The surface this nanobody covers belongs to a head-tail adaptor protein from Parvularcula, and it has two characters. One part, built from strands, offers arginines, a histidine, a proline and aromatic side chains. The other, mostly loop, mixes acidic residues with greasy ones and exposes backbone that can hydrogen-bond. A good binder has to answer both. Structures and outcomes here are all computed, not measured, so whether any design really binds is unknown.

Target sequence: MIGELRDEIEILRPHRIVDEGGGYSFGYQSLGTVAARAERKRAARDRTFGAEQLRSRKSFLIRSRDDLIFEMRIVERGQTYRITDIQDQDQTGRFALIEGEEIMQ

Starting nanobody: QVQLQESGGGLVQAGGSLRLSCKASGITLSKFATTWYRQAPGKERELVALILIDGDPFTVDSVKGRFTISRDNVQNTVYLEMNNLKPEDTAVYYCNAERGRGFLNYWGQGTQVTVSS

Folding the sequences together gives this model.
Amino acid sequence: MIGELRDEIEILRPHRIVDEGGGYSFGYQSLGTVAARAERKRAARDRTFGAEQLRSRKSFLIRSRDDLIFEMRIVERGQTYRITDIQDQDQTGRFALIEGEEIMQ
Amino acid sequence: QVQLQESGGGLVQAGGSLRLSCKASGITLSKFATTWYRQAPGKERELVALILIDGDPFTVDSVKGRFTISRDNVQNTVYLEMNNLKPEDTAVYYCNAERGRGFLNYWGQGTQVTVSS
């Protein structure tokens, strides 16, 4: 079961980009891809403005890593997700179960 | 016992400056990503700035050029220098420390920042 990390995700970290003019901007830097088990979750519902907006939700099971924080982003199959939860999957600290919600635009 | 203690908040005139501090005990902040969040009444808590384990800082666009995050490893303290403050910066500011491998996530109690026009 846990050995079935057959999907791939890209992890993005917050990053300051310094330009040659001494200015800077903020964005995201790839930390590369990692093996994951990605699973669809029930779509998020947003009732603002009297209409529902559906945002895709997924969970991603990966091996634990020290640099994993909520402010990172997950890219899977061309879609970007914000992290909404991080859990110790098996209580040994070996695997992280990440819940993500798609961010658009 | 892990404790994050924010300080440096208060009442300040628009255009003024404050420096917030987040002093940690029970953990070493250089092993954590440390984040400042803020929450205004009736609004959701929002990210303001963070400093990663390697010291790489990040601020959101709304405070770019006005706020600077830094970490002092000797003092075990993370700072948020806030310049050119605006009434919309009024909020409770919270310090958060995160480390993924240990699934550790610690919050301070918050410090009030009030910017008068």
């Amino acid at each position: 079961m846990i050995g079935e990390l057959r999907d791939e995700i890209e992890i993005l970290r917050p990053h300051r980009i310094v330009d040659e003019g001494g200015g800077y901007s903020f964005g995201y830097q790839s930390l590369g891809t990692v093996a994951a088990r990605a699973e669809r979750k029930r779509a998020a519902r947003d009732r603002t403005f009297g209409a529902e907006q559906l945002r895709s939700r997924k969970s991603f099971l990966i091996r634990s890593r020290d640099d994993l924080i909520f402010e990172m982003r997950i890219v899977e199959r061309g879609q970007t997700y914000r992290i909404t939860d991080i859990q110790d999957q098996d209580q040994t600290g070996r695997f992280a179960l990440i819940e993500g919600e798609e961010i658009m635009q | 016992q892990v404790q994050l203690q924010e300080s440096g908040g208060g009442l300040v005139q628009a255009g003024g400056s404050l420096r917030l501090s987040c002093k940690a005990s029970g953990i070493t902040l250089s092993k954590f990503a440390t984040t400042w969040y803020r929450q205004a009444p009736g609004k959701e808590r929002e990210l303001v700035a963070l400093i990663l384990i390697d010291g790489d800082p990040f601020t959101v666009d709304s405070v770019k050029g006005r706020f600077t995050i830094s970490r002092d490893n000797v003092q075990n303290t993370v700072y948020l220098e806030m310049n050119n403050l605006k009434p919309e910066d009024t909020a409770v500011y919270y310090c958060n420390a995160e480390r993924g491998r240990g699934f550790l996530n610690y919050w301070g109690q918050g410090t009030q920042v009030t910017v008068s026009s």

Residues are numbered sequentially along each chain. In the starting model, the binder's second loop (CDR2) faces the strands: D54 and D56 form salt bridges with target R13, D56 also hydrogen-bonds to target H15, and F58 lies against target P14 and F26. The third loop (CDR3) faces the target's 64–71 loop. There G100 pairs backbone to backbone with target D66 and L68, and R101 forms a salt bridge with D66. Nearby, F103 covers target I86, Q87, D88, G93 and A96. From CDR1, A33 rests on target I69. Each variant below is compared with the current lead, the best design so far.

The first variant carries F58V in CDR2 with R99H and L104E in CDR3, written from here on as F58→V, R99→H and L104→E. It is predicted to bind more tightly than the start and becomes the current lead. V58 keeps F58's contacts with target P14 and F26 and adds H15. H99 touches target L68 only lightly, much as R99 did, and position 104 has no steady contact before or after. A smaller side chain at 58 may let the loop settle closer, but the three mutations came together, so none earns the credit alone.

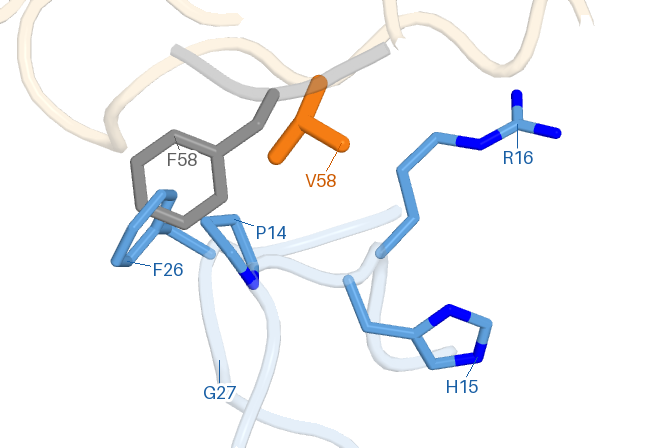
F58→V, with the old side chain gray, the new one orange and target residues P14, H15, R16, F26 and G27 blue. Each close-up shows one of several predicted models, with close polar atoms joined by dashes; the text follows the consensus of the predictions, so the two can differ.

Next come V58→L in CDR2 and E98→Q and N105→S in CDR3. This variant is predicted to be about level with the current lead, which stays. L58 touches the same target residues as V58: P14, H15 and F26. Q98 keeps E98's packing on target I69 and F70 and its hydrogen bond to the F70 backbone, and adds one to E71. N105 only grazed F70, and S105 has no steady contact. The likely reading is that these swaps preserve size and polarity well enough to change little.

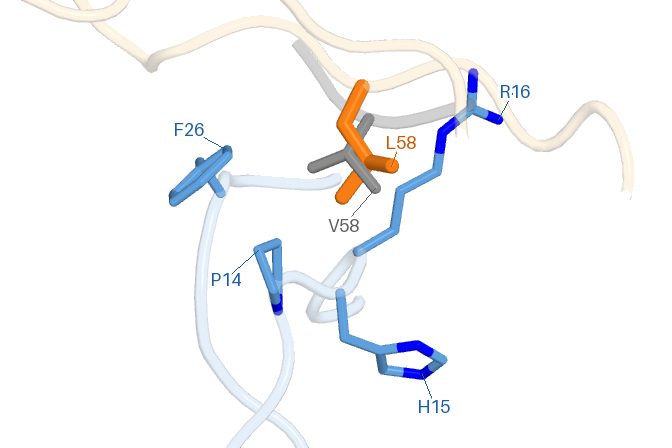
V58→L beside target residues P14, H15, R16 and F26.

Another variant combines P57→T in CDR2 with G100→Y and F103→L in CDR3. It is predicted to destabilize the complex severely, and the current lead stands. In the lead, P57's backbone hydrogen-bonds to target R16, G100 pairs through its backbone with D67 and L68, and F103 covers I86, Q87, D88 and A96. The model finds no reliable placement for the variant, so its new contacts cannot be read. One plausible cause is the bulk of tyrosine where glycine had sat close to the target, though the trio cannot be separated.

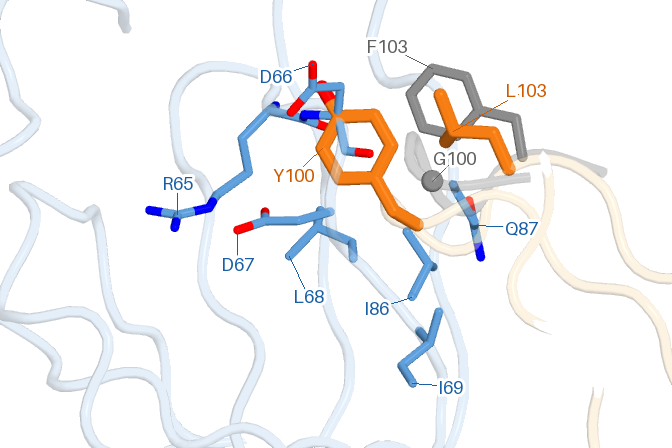
F103→L and G100→Y, laid onto the earlier pose, with target residues R65, D66, D67, L68, I69, I86 and Q87.

A33→I in CDR1, L52→Y in CDR2 and G100→Q in CDR3 are tried together. The variant falls far behind in the prediction and is not carried forward. The lead has A33 on target I69, L52 on R13, and G100 paired with the backbone of D67 and L68. All three residues grow here, and no trustworthy pose emerges. Crowding is a reasonable inference, but the model does not show which mutation causes it.

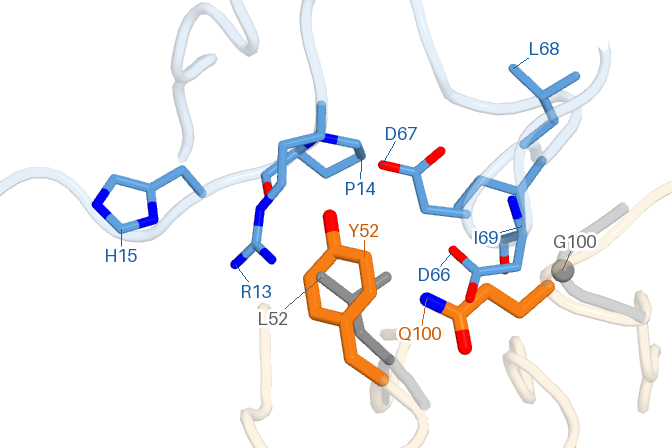
G100→Q and L52→Y, laid onto the earlier pose, with target residues R13, P14, H15, D66, D67, L68 and I69.

Three CDR3 mutations follow: G100→Q, R101→G and F103→A. This variant is a much poorer predicted binder, and the lead is unchanged. Before the change, R101's side chain hydrogen-bonds to the backbone of target G93, and F103 spreads over I86, Q87, D88 and A96. Alanine is far too small to cover that patch, which may contribute. With the pose unresolved, the shares of the three mutations stay unknown.

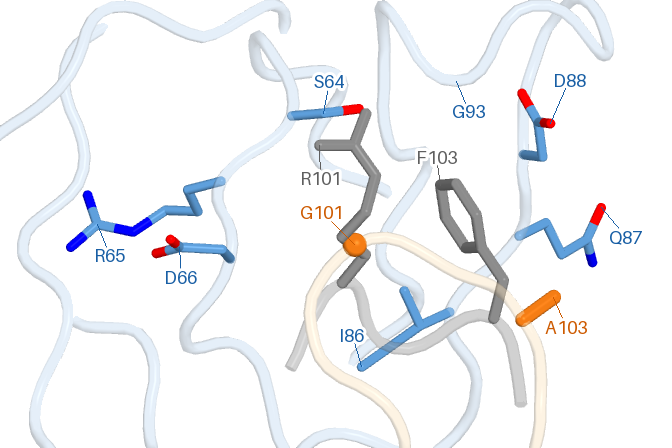
R101→G and F103→A, laid onto the earlier pose, with target residues S64, R65, D66, I86, Q87, D88 and G93.

The next variant has A33→L in CDR1, P57→D in CDR2 and G100→K in CDR3. It underperforms the current lead in silico by a wide margin and is dropped. A33 had packed on target I69, P57's backbone had bonded to R16, and G100 had paired with D67 and L68. None of these can be traced in the variant, whose placement is uncertain. Two larger side chains at close-fitting positions could be the trouble, but that remains a guess about a set of three.

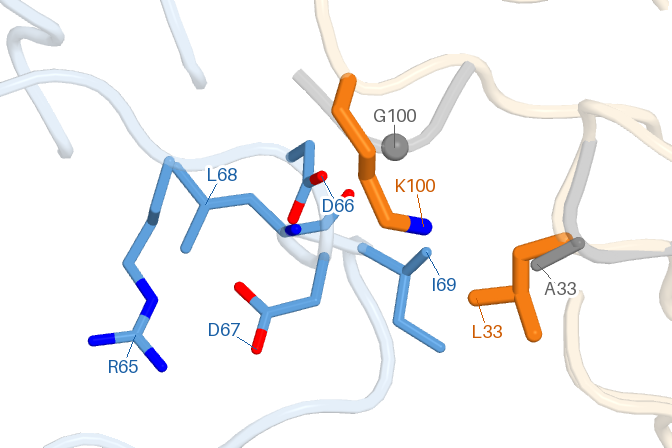
G100→K and A33→L, laid onto the earlier pose, with target residues R65, D66, D67, L68 and I69.

P57→T and V58→F in CDR2 are now joined by E98→Q in CDR3. The prediction puts this variant roughly even with the current lead, so nothing is carried forward. T57 keeps a backbone hydrogen bond with target R16. F58 holds P14 and F26, gives up H15, and reaches G27 and Y28. Q98 still packs on I69 and F70 and bonds to the F70 backbone. Elsewhere D56 trades its salt bridge with R16 for a hydrogen bond to that residue's backbone. Gains and losses seem to offset each other.

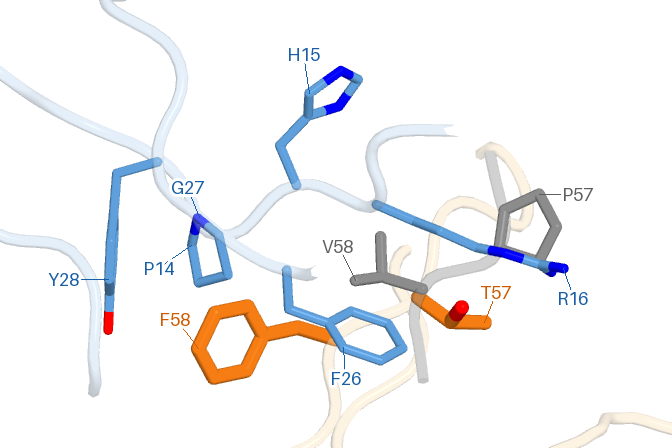
V58→F and P57→T beside target residues P14, H15, R16, F26, G27 and Y28.

L52→F and P57→S in CDR2 are paired with R101→G in CDR3. This variant is predicted to stabilize the complex and becomes the current lead. L52 had packed on target R13 alone; F52 covers R13, P14 and I69. S57 merely grazes R16, losing the backbone bond P57 had made. G101 gives up the arginine's side-chain bond to the G93 backbone but pairs backbone to backbone with R65. The broader aromatic surface at 52 is a likely help, though the trial does not isolate it.

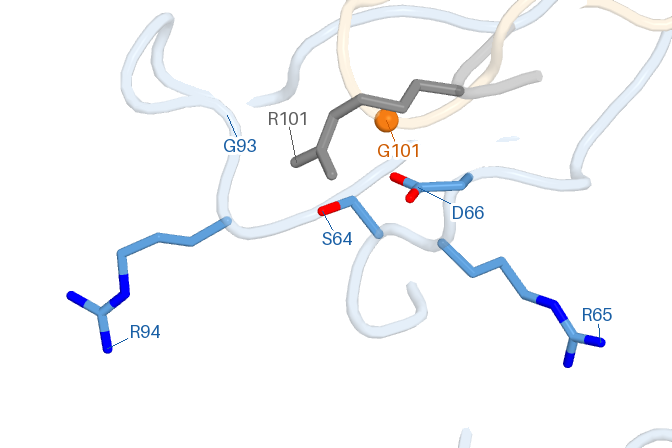
R101→G beside target residues S64, R65, D66, G93 and R94.

From this lead, A33→L in CDR1, S57→N in CDR2 and G100→I in CDR3 are combined. The variant is predicted to bind far more weakly, and the lead remains. A33 sits on target I69, S57 hardly meets R16, and G100 pairs with the backbone of D66. After the mutations the model cannot place the binder with confidence. Bulky, greasy side chains replacing alanine and glycine may not fit, but asparagine changed too.

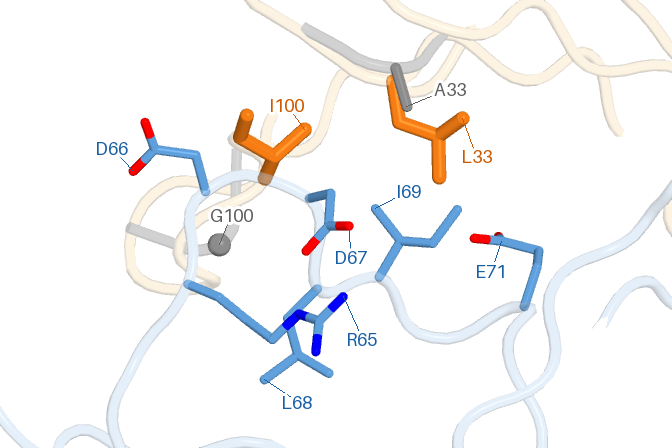
G100→I and A33→L, laid onto the earlier pose, with target residues R65, D66, D67, L68, I69 and E71.

V58→M in CDR2 is tried with H99→R and G100→A in CDR3. It comes out far behind in the prediction and is set aside. V58 had packed on target P14, H15, R16 and F26, H99 on D66, and G100 had paired with the D66 backbone. The new pose is too uncertain to interpret. The contacts offer no clear explanation, since even the added methyl group at position 100 arrives with two other changes.

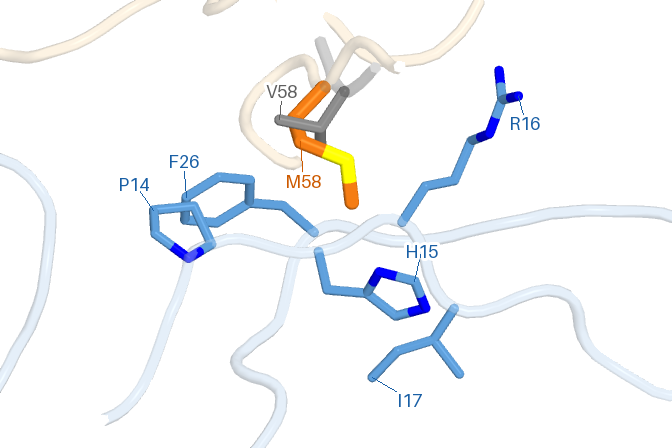
V58→M with target residues P14, H15, R16, I17 and F26.

A single mutation follows, S57→W in CDR2. It outperforms the current lead in silico and replaces it. S57 had only brushed target R16. W57 packs on R16 and Y24, and its backbone hydrogen-bonds to R16. D56 regains a salt bridge with R16, and I53 now rests on D66. Here the gain belongs to one mutation, probably because a large aromatic side chain covers surface that serine leaves open.

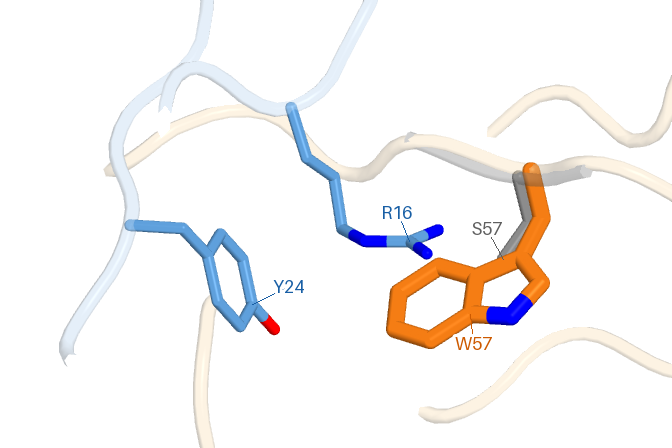
S57→W beside target residues R16 and Y24.

I53→T and W57→A in CDR2 are combined with G101→R in CDR3. This variant is a poorer predicted binder, so W57 stays in the lead. T53 and A57 have no steady contacts, where I53 had met target D66 and W57 had met R16 and Y24. R101 forms a salt bridge with D66 and bonds to the G93 backbone, but G101's backbone pairing with R65 is gone. Losing the tryptophan's surface probably matters, though the new charge pair shows that not every change costs contacts.

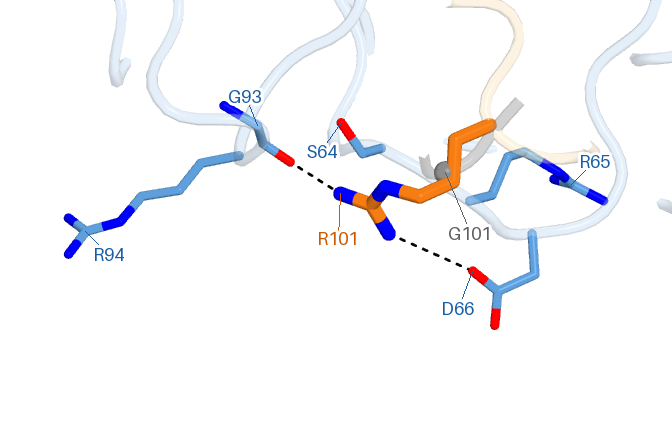
G101→R beside target residues S64, R65, D66, G93 and R94.

F103→L in CDR3 stands alone in the next variant. It is predicted to bind more weakly, and F103 is kept. In the lead, phenylalanine reaches target S64, I86, Q87, D88, G93 and A96; leucine holds only D88. Backbone pairing shifts too, with G100 losing D66 and G101 exchanging R65 for L68. Leucine is greasy but smaller and not aromatic, which probably leaves this patch undercovered.

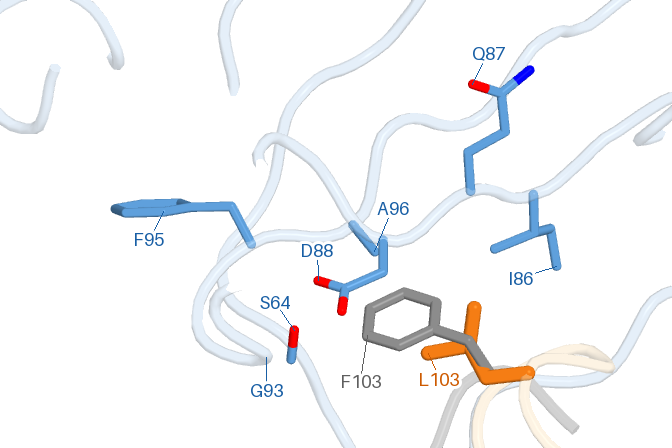
F103→L beside target residues S64, I86, Q87, D88, G93, F95 and A96.

Next, D54→E in CDR2 is joined by H99→Y and G100→S in CDR3. The variant is predicted to destabilize the complex, and the lead holds. E54 keeps the salt bridge with target R13, as expected from its matching charge. Y99 only skims L68, whereas H99 had packed on D66. S100 reaches the D66 backbone through its side chain instead of by backbone pairing. A33 also loses I69, and D56 loses its bond to H15. Which mutation drives the decline is unclear.

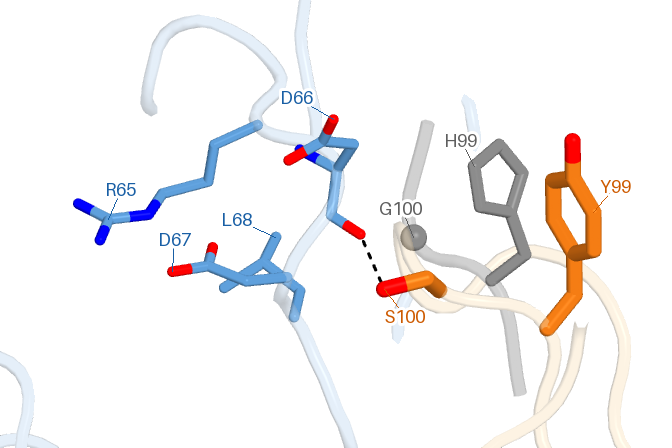
G100→S and H99→Y beside target residues R65, D66, D67 and L68.

L50→V and D56→W in CDR2 come with H99→Y in CDR3. This variant is predicted to be a drastically weaker binder and is rejected. L50 had packed on target P14 and E71, while D56 had formed salt bridges with R13 and R16 and a hydrogen bond to H15. No dependable pose replaces them. Tryptophan has no negative charge to offer the two arginines, a likely cost, though the other mutations may add to it.

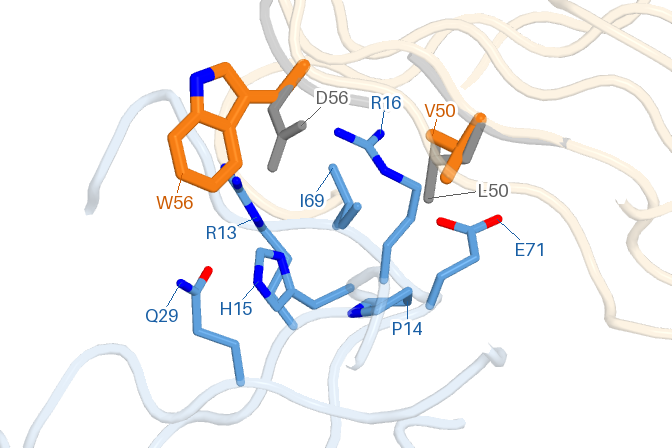
D56→W and L50→V, laid onto the earlier pose, with target residues R13, P14, H15, R16, Q29, I69 and E71.

A33→P in CDR1, F52→L in CDR2 and G100→A in CDR3 form another variant. It lands far behind the current lead in the prediction, which is unchanged. This time the pose is readable. P33 still packs on target I69, but L52 retains only R13, losing P14 and I69. A100 pairs with L68 instead of D66, and D56 loses its salt bridge with R16. The smaller, non-aromatic side chain at 52 may contribute, but these losses hardly explain so large a drop.

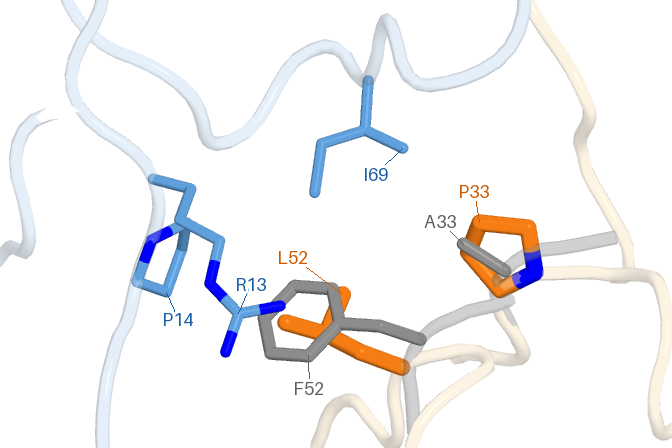
F52→L and A33→P beside target residues R13, P14 and I69.

E98→S in CDR3 is tested by itself. The variant comes out behind in the prediction, and E98 remains. E98 packs on target I69 and F70 and hydrogen-bonds to the F70 backbone, despite lying near the like-charged E71. S98 scarcely meets I69 or F70. T35 gains a hydrogen bond to E71, while D54 loses its salt bridge with R13. Serine is probably too short to do the glutamate's work.

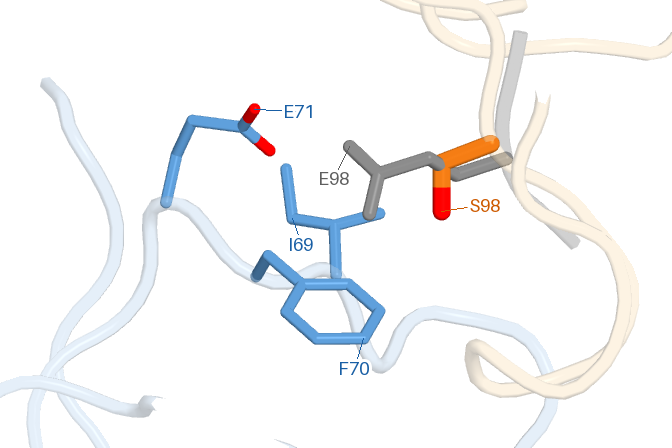
E98→S beside target residues I69, F70 and E71.

A33→G in CDR1 is grouped with E98→D and G100→E in CDR3. This variant underperforms in silico, leaving the lead in place. D98 keeps all of E98's contacts with I69 and F70, including the bond to the F70 backbone. G33 no longer has a steady contact with I69, and E100 packs on I69 but loses the backbone pairing with D66. D54 also loses its salt bridge with R13. The losses at 33 and 100 are the more likely culprits, though they cannot be separated.

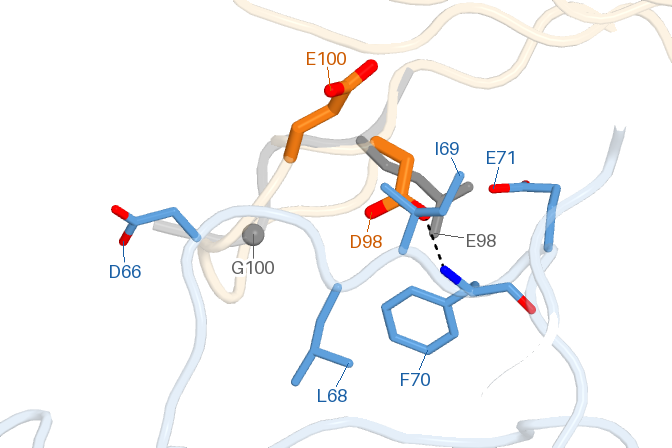
E98→D and G100→E, with the old binder laid onto the new pose, and target residues D66, L68, I69, F70 and E71.

I53→Q in CDR2 is the only mutation in this variant. It is predicted to perform about the same as the current lead, which is kept. I53 packs on target D66; Q53 instead hydrogen-bonds to the D66 backbone through its side chain. A polar contact seems to stand in for a greasy one here.

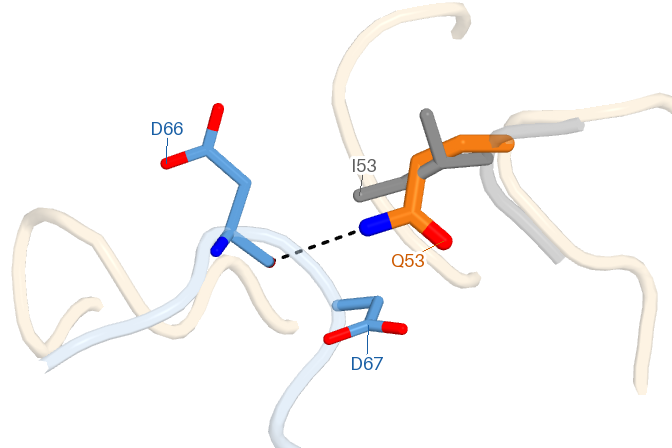
I53→Q beside target residues D66 and D67.

That was the last variant, so the best design is the one that gained S57→W. It is predicted to be a far better binder than the start, and seven positions differ: F52, W57, V58, H99, G101 and E104, all introduced above, plus nothing else at the interface.

Best design: QVQLQESGGGLVQAGGSLRLSCKASGITLSKFATTWYRQAPGKERELVALIFIDGDWVTVDSVKGRFTISRDNVQNTVYLEMNNLKPEDTAVYYCNAEHGGGFENYWGQGTQVTVSS

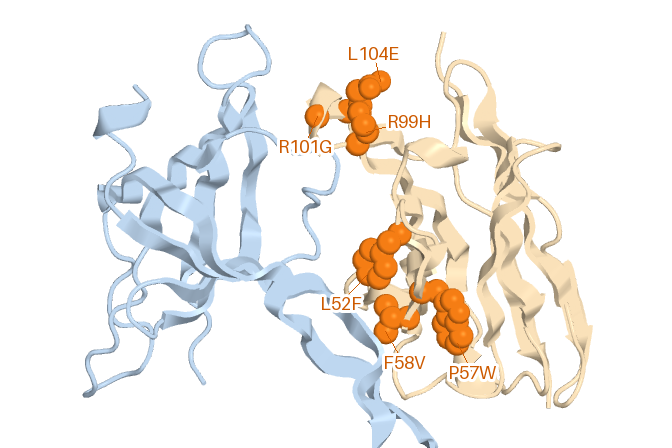
The whole final complex, target pale blue and binder pale orange, with side chains that differ from the start as orange spheres.

What does this target want from a binder? On the strand side, the predictions favor negative charge at 54 and 56, facing target R13 and R16. Glutamate at 54 keeps the R13 salt bridge, but its variant still ranks lower in company. A broad aromatic at 57 has the clearest support, because tryptophan improved the prediction alone. An aromatic at 52 also looks favorable, though phenylalanine was never isolated and tyrosine failed in a set. Position 58 accepts valine, leucine or phenylalanine in the variants that held level or better; methionine appeared only in a failed set.

On the loop side, keep phenylalanine at 103, since leucine alone weakens the prediction. At 98, favor a side chain that reaches the F70 backbone: glutamate and glutamine serve about equally, while serine falls short. Position 53 tolerates isoleucine or glutamine. Glycine at 100 and alanine at 33 are best left alone: every variant replacing either ranked lower, though always alongside other mutations. Position 101 is less settled, as glycine appeared in both a winning and a failing set. Above all, the predictions warn against bulk where the loops sit close, and against giving up charge opposite the arginines.